# Side-chain edits in a nanobody against an S4 domain protein

The starting design is a 115-residue nanobody modelled against an RNA-binding S4 domain-containing protein from the FCB group of bacteria.

Target sequence, possibly one domain of the protein: MRLDIFLKNTGLIKQRSEAKRACDAGRVQIGGQQAKASHAVVVGEQIHIATPSRLLDIEVLGIPERPPSRRDRRRFYRILREEYLDPYEDLSF

Starting nanobody: QLQLVESGGGLVQAGGSMRLSCAASRNILKYYLIWHRQAPGKQRELVAKIHVVRTNYADSVKGRFTISRDNTKNTVYLQMNSLKVEDTAVYYCAAYLRSTSETYWGQGTQVTVSS

Co-folded model of the target and the binder:
Amino acid sequence: MRLDIFLKNTGLIKQRSEAKRACDAGRVQIGGQQAKASHAVVVGEQIHIATPSRLLDIEVLGIPERPPSRRDRRRFYRILREEYLDPYEDLSF
Amino acid sequence: QLQLVESGGGLVQAGGSMRLSCAASRNILKYYLIWHRQAPGKQRELVAKIHVVRTNYADSVKGRFTISRDNTKNTVYLQMNSLKVEDTAVYYCAAYLRSTSETYWGQGTQVTVSS
């Protein structure tokens, strides 16, 4: 399964076009490197995902054959690390 | 240890444009990336920051400056347009990792805007 489809089907990224843009921009990485939207997802892979709302590290647990229900999405990945981003955080340096 | 190296500074005429680059020695995906500047006799001030895709700018540069990042090249940019003499400063790149509270600074690049 393509990475952009996997991200959309698991709800990690809402839209496939957004998932493709995130991959192309290097906001989705495997092994510290940009992951292509066309990358064939493999069970056991660790994926690093940066969205406007959070930073995620996940492990792939399974590959959905079709879009799962919202309740079933979490069956296909495990969250290793998650950081929610505060859009109002002021960083004074 | 994250190393940051600024480049692209120099002399430019008022009204001109310049693009600064900041190359990081390792992956920047999770970092806040910030441009500061320090003019002679003044305190260092925030110019622009980017976290993931969210940007913020000092009022003095809004509409003229654009921060962007290339995660595949571990590089952050500052596009500076409609430059004014008061933009003359040393420009510093900084990177902040919230999960560890680590902050790293570059050595700076001089920007001089002449009338």

Numbering runs sequentially along each chain, without an antibody scheme. The binder's CDR1 and CDR2 loops lie across the target's strands, around A50, L55 and D57. Its CDR3 and several framework residues meet the target's tail, which ends at F93. All structures and binding effects here are computed, and only experiments could confirm them.

1. What does H51->D do in CDR2? The candidate is predicted to bind better and becomes the best design so far. Histidine rests on target L85, whereas aspartate only grazes target L85 and P87. Binder Y32 now reaches that leucine and binder K49 meets target L91, although some polar contacts elsewhere disappear. The smaller side chain may let its neighbours settle.

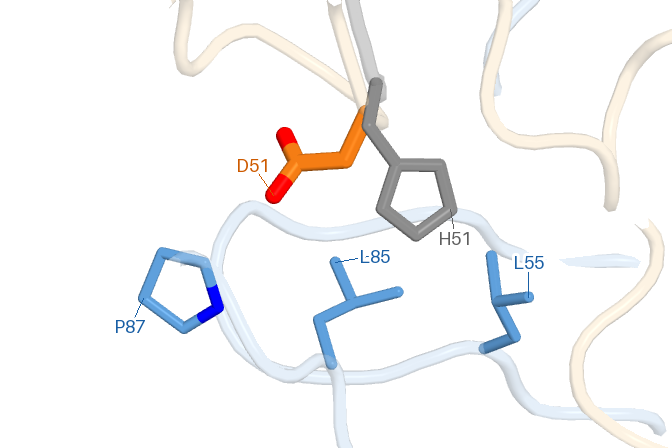
H51->D is shown with the old side chain gray, the new one orange, and target L55, L85 and P87 blue. These views use one predicted model apiece and draw its polar contacts as dashes; a bond that most other predictions lack is treated as absent in the text.

2. How does K30->H/R54->F fare? It ranks far worse and is dropped. Binder K30 had a salt bridge to target D57, and binder R54 lay against target P87. The candidate cannot be placed reliably. Losing the charge pair is a plausible cause, but the two edits cannot be separated.

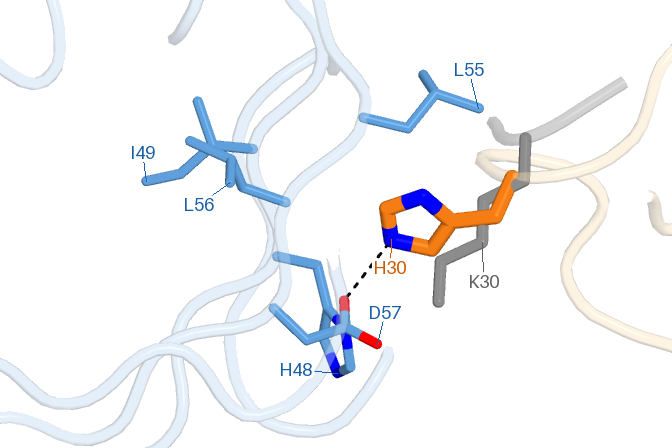
K30->H is shown with target H48, L55 and D57.

3. What follows from Y32->I in CDR1? It ranks about the same, so tyrosine stays. The tyrosine touches target L85, E89 and L91 and hydrogen-bonds to the backbone of target D86, while isoleucine just brushes E89. A salt bridge gained between binder R98 and target E83 may offset the losses.

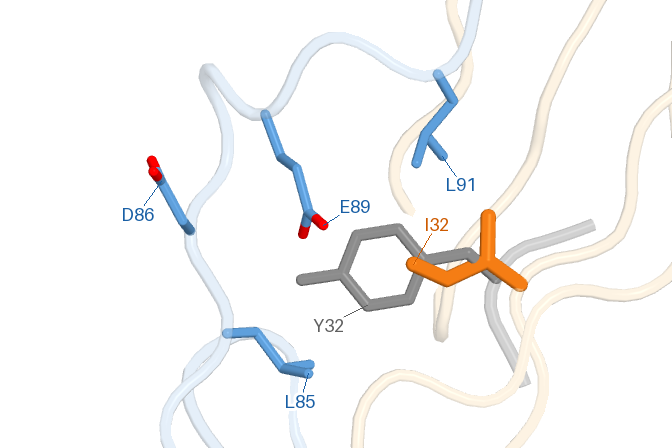
Y32->I is shown with target L85, D86, E89 and L91.

4. What is the effect of V52->L in CDR2? It is computed to be strongly unfavorable, and valine is retained. Valine nestles among target R27, A50, T51 and L85. With leucine, no dependable binding arrangement emerges, suggesting little room for a longer side chain.

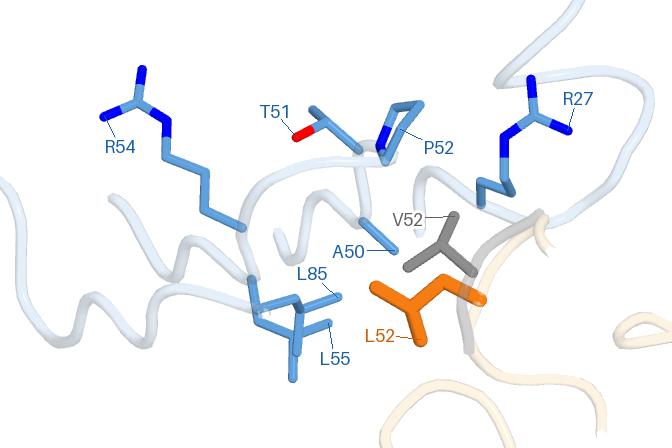
V52->L is shown with target R27, A50, T51 and L85.

5. How does L29->N affect CDR1's fit? It is predicted to diminish binding greatly and is discarded. Leucine covers target R27, Q29, H48 and A50, while the asparagine candidate has no trustworthy placement. A polar amide probably substitutes poorly for that nonpolar packing.

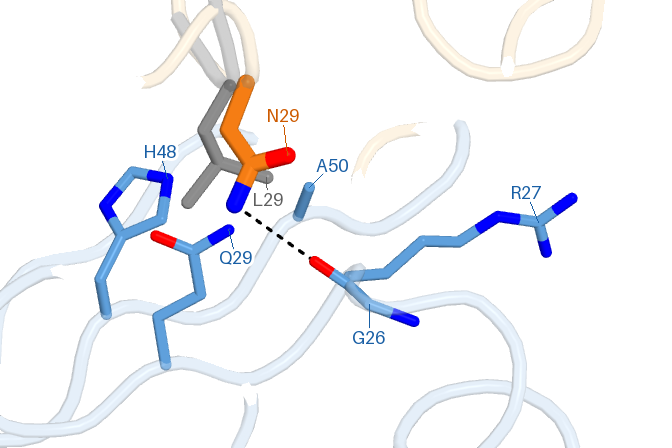
L29->N is shown with target R27, Q29, H48 and A50.

6. What happens with K30->Y/Y32->L? The pair ranks worse and is not kept. Binder Y30 hydrogen-bonds to target D57 and the backbone of target L56, but the salt bridge is gone. Binder L32 retains only target L91 from the tyrosine's partners. Either edit could account for the decline.

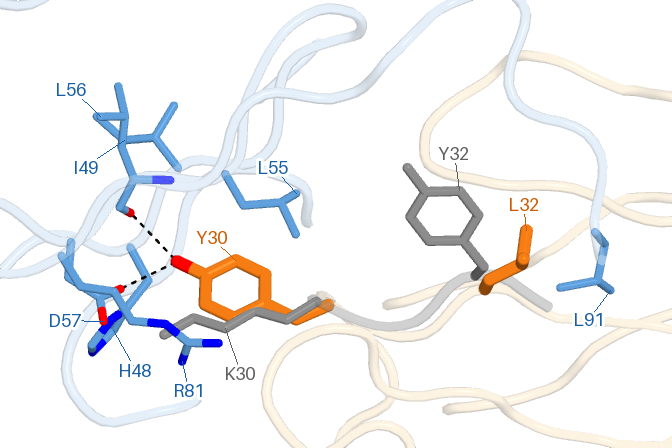
K30->Y/Y32->L is shown with target L55, L56, D57 and L91.

7. Where does D51->Y leave the design? It is predicted to bind worse, so aspartate remains. The new ring leans on target L55 and L85, but binder Y32 loses target L85 and binder Y96 loses target E89. Bulk here seems to compete with neighbouring contacts.

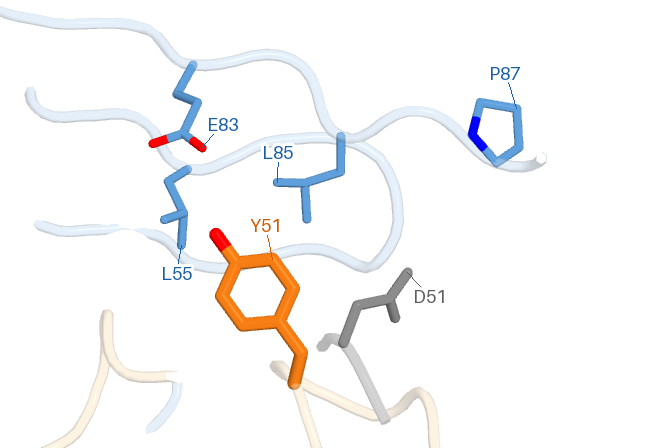
D51->Y is shown with target L55, E83, L85 and P87.

8. What comes of N27->T/V53->I? The pair is computed to be favorable, and both edits are carried forward. Binder T27 keeps the hydrogen bond to target Q29 and rests against target G32 instead of bonding to its backbone. Binder I53 holds target P52 but gives up target R27. These contacts do not explain the gain, and neither edit is tested alone.

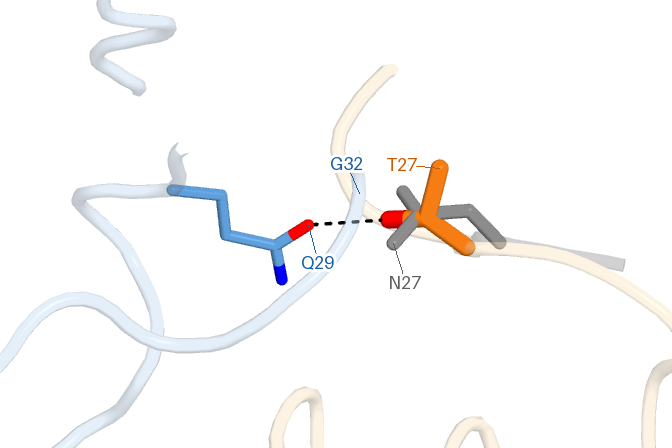
N27->T is shown with target Q29 and G32.

9. What does Y32->L do by itself? It is predicted to boost binding greatly and joins the best design so far. Leucine exchanges the tyrosine's contacts for one with target D90. Binder K49 loses a backbone hydrogen bond to target E89, gains them to target D90 and S92, and touches target F93. The smaller residue may let the target's tail seat better. This points to K30->Y as the liability in candidate 6, although the background has since changed.

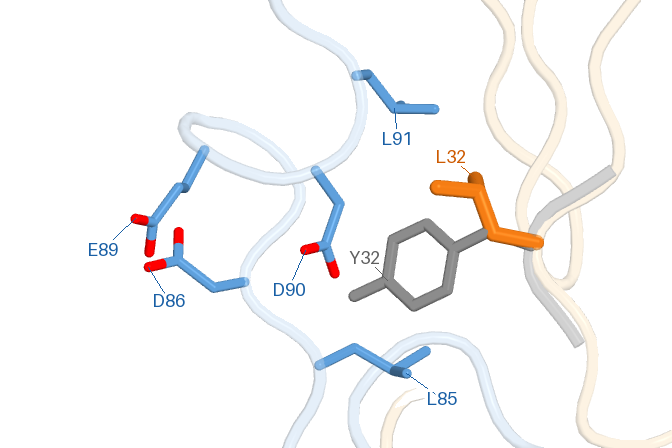
Y32->L is shown with target L85, D86, E89, D90 and L91.

10. How does K30->Y/R54->M compare? It ranks far worse and is set aside. Binder K30 paired with target D57, while binder R54 bonded to the backbone of target P52 and touched target P87. The new placement is uncertain. As in candidate 2, two positive charges go together, so neither loss can be blamed alone.

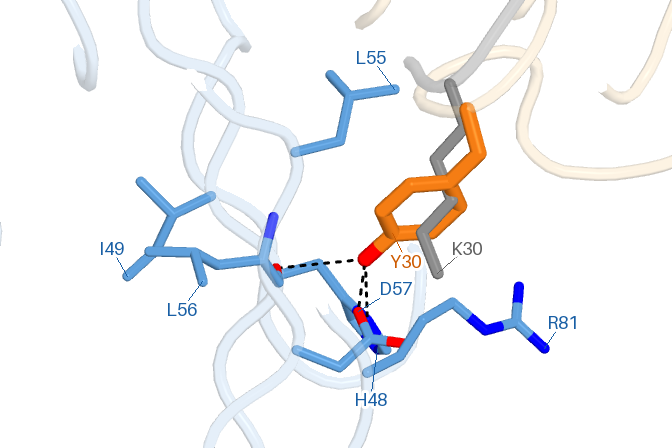
K30->Y is shown with target L55, D57 and R81.

11. What results from L29->S/V52->Y? The candidate is predicted to bind much worse, and neither edit stays. Both original side chains press on target R27 and A50, and without them no convincing complex forms. Serine probably offers too little nonpolar surface and tyrosine too much bulk, consistent with the earlier single edits.

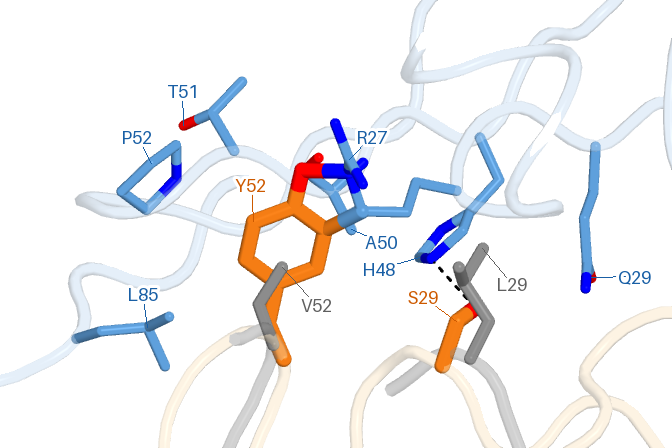
L29->S/V52->Y is shown with target R27, H48, A50, T51 and L85.

12. What about V52->F/A58->I? It is computed to be highly unfavorable and is dropped. Binder V52 sat beside target A50 and T51, and binder A58 against target F93. The new contacts cannot be assigned reliably. Crowding at binder position 52 again fits, though the second edit may contribute.

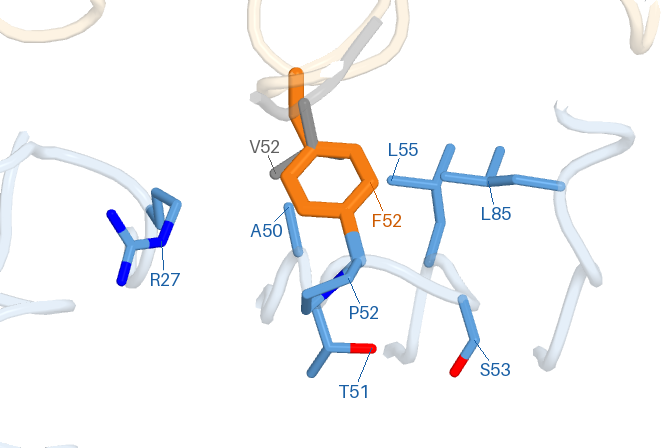
V52->F is shown with target R27, A50, T51 and L85.

13. How does D51->F turn out? It ranks far worse, leaving aspartate in place. Aspartate by now touches target L91, whereas phenylalanine lies on target L85 and D90. Binder L32 and K49 both lose their hold on target D90, so the ring appears to disturb the tail's seating.

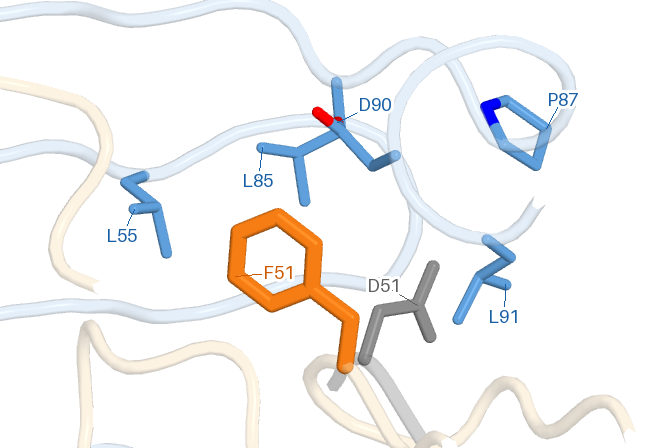
D51->F is shown with target L85, D90 and L91.

14. What does K49->V do in CDR2? It is predicted to diminish binding, so lysine is kept. Valine still contacts target L91 and F93 but cannot supply lysine's hydrogen bonds to the backbone of target D90 and S92. With no contact changes elsewhere, those bonds are the likely difference.

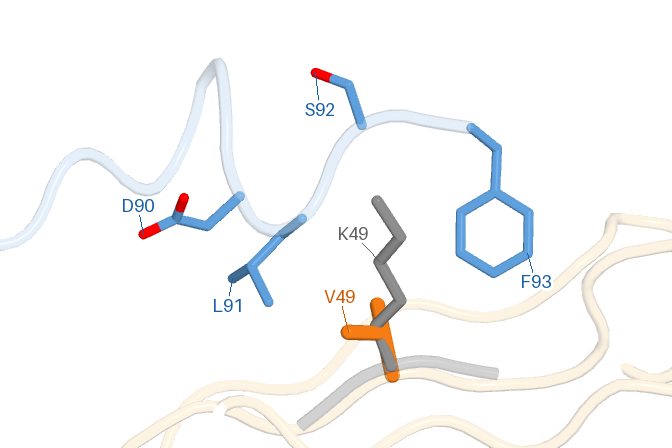
K49->V is shown with target D90, L91, S92 and F93.

15. What is the outcome of N56->D in CDR2? The candidate is predicted to bind far worse and is discarded. Asparagine hydrogen-bonds to the backbone of target L91, while aspartate keeps only the contact with target F93. Binder K49 also loses both backbone bonds. Replacing a hydrogen-bond donor with a negative charge probably suits this acidic tail poorly.

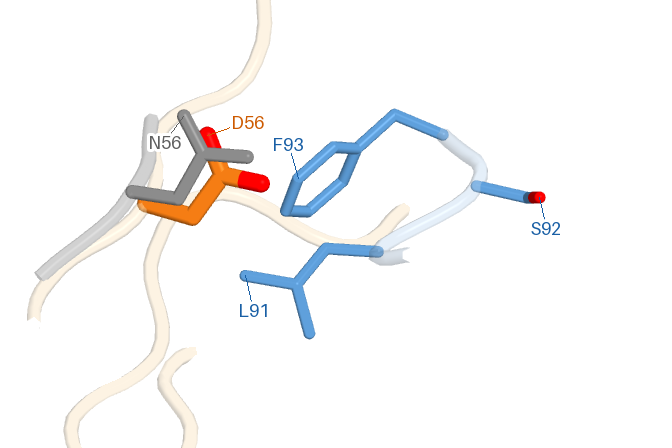
N56->D is shown with target L91, S92 and F93.

16. How does Y57->W fare in CDR2? It ranks worse, and tyrosine stays. Both rings make only glancing contact with target F93, so the contacts leave the result unexplained.

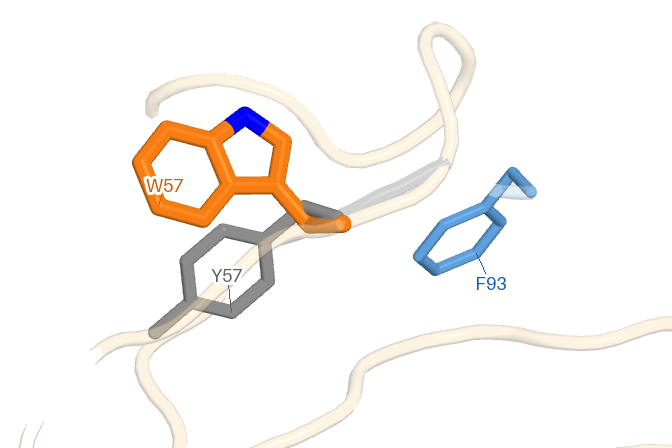
Y57->W is shown with target F93.

The best design overall is candidate 9, carrying N27->T/Y32->L/H51->D/V53->I. It ranks far better than the start, and its interface is predicted with confidence.

Final nanobody: QLQLVESGGGLVQAGGSMRLSCAASRTILKYLLIWHRQAPGKQRELVAKIDVIRTNYADSVKGRFTISRDNTKNTVYLQMNSLKVEDTAVYYCAAYLRSTSETYWGQGTQVTVSS

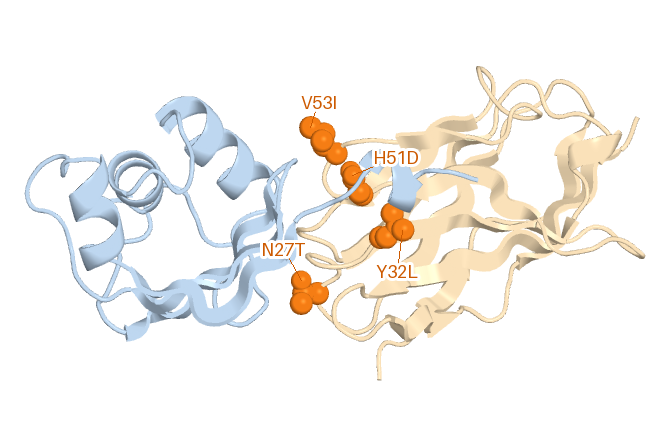
The final complex shows the target in pale blue, the binder in pale orange, and side chains that differ from the start as orange spheres.

On the target's strands and nearby loops, the predictions favor closely fitted aliphatic side chains: binder L29 and V52 around target R27 and A50. Beside them, they favor a positive binder K30 facing target D57, although that position is only edited in pairs. Binder T27 and I53 are favored together.

Along the target's tail, the predictions favor hydrogen-bond donors at binder K49 and N56 to hold the backbone, leucine at binder position 32 over tyrosine or isoleucine, and a small aspartate at 51. In the binder, they argue against polar residues at 29, anything larger than valine at 52, aromatic rings at 51, a negative charge at 56, tryptophan at 57, and removing the positive charges at 30 and 54 together.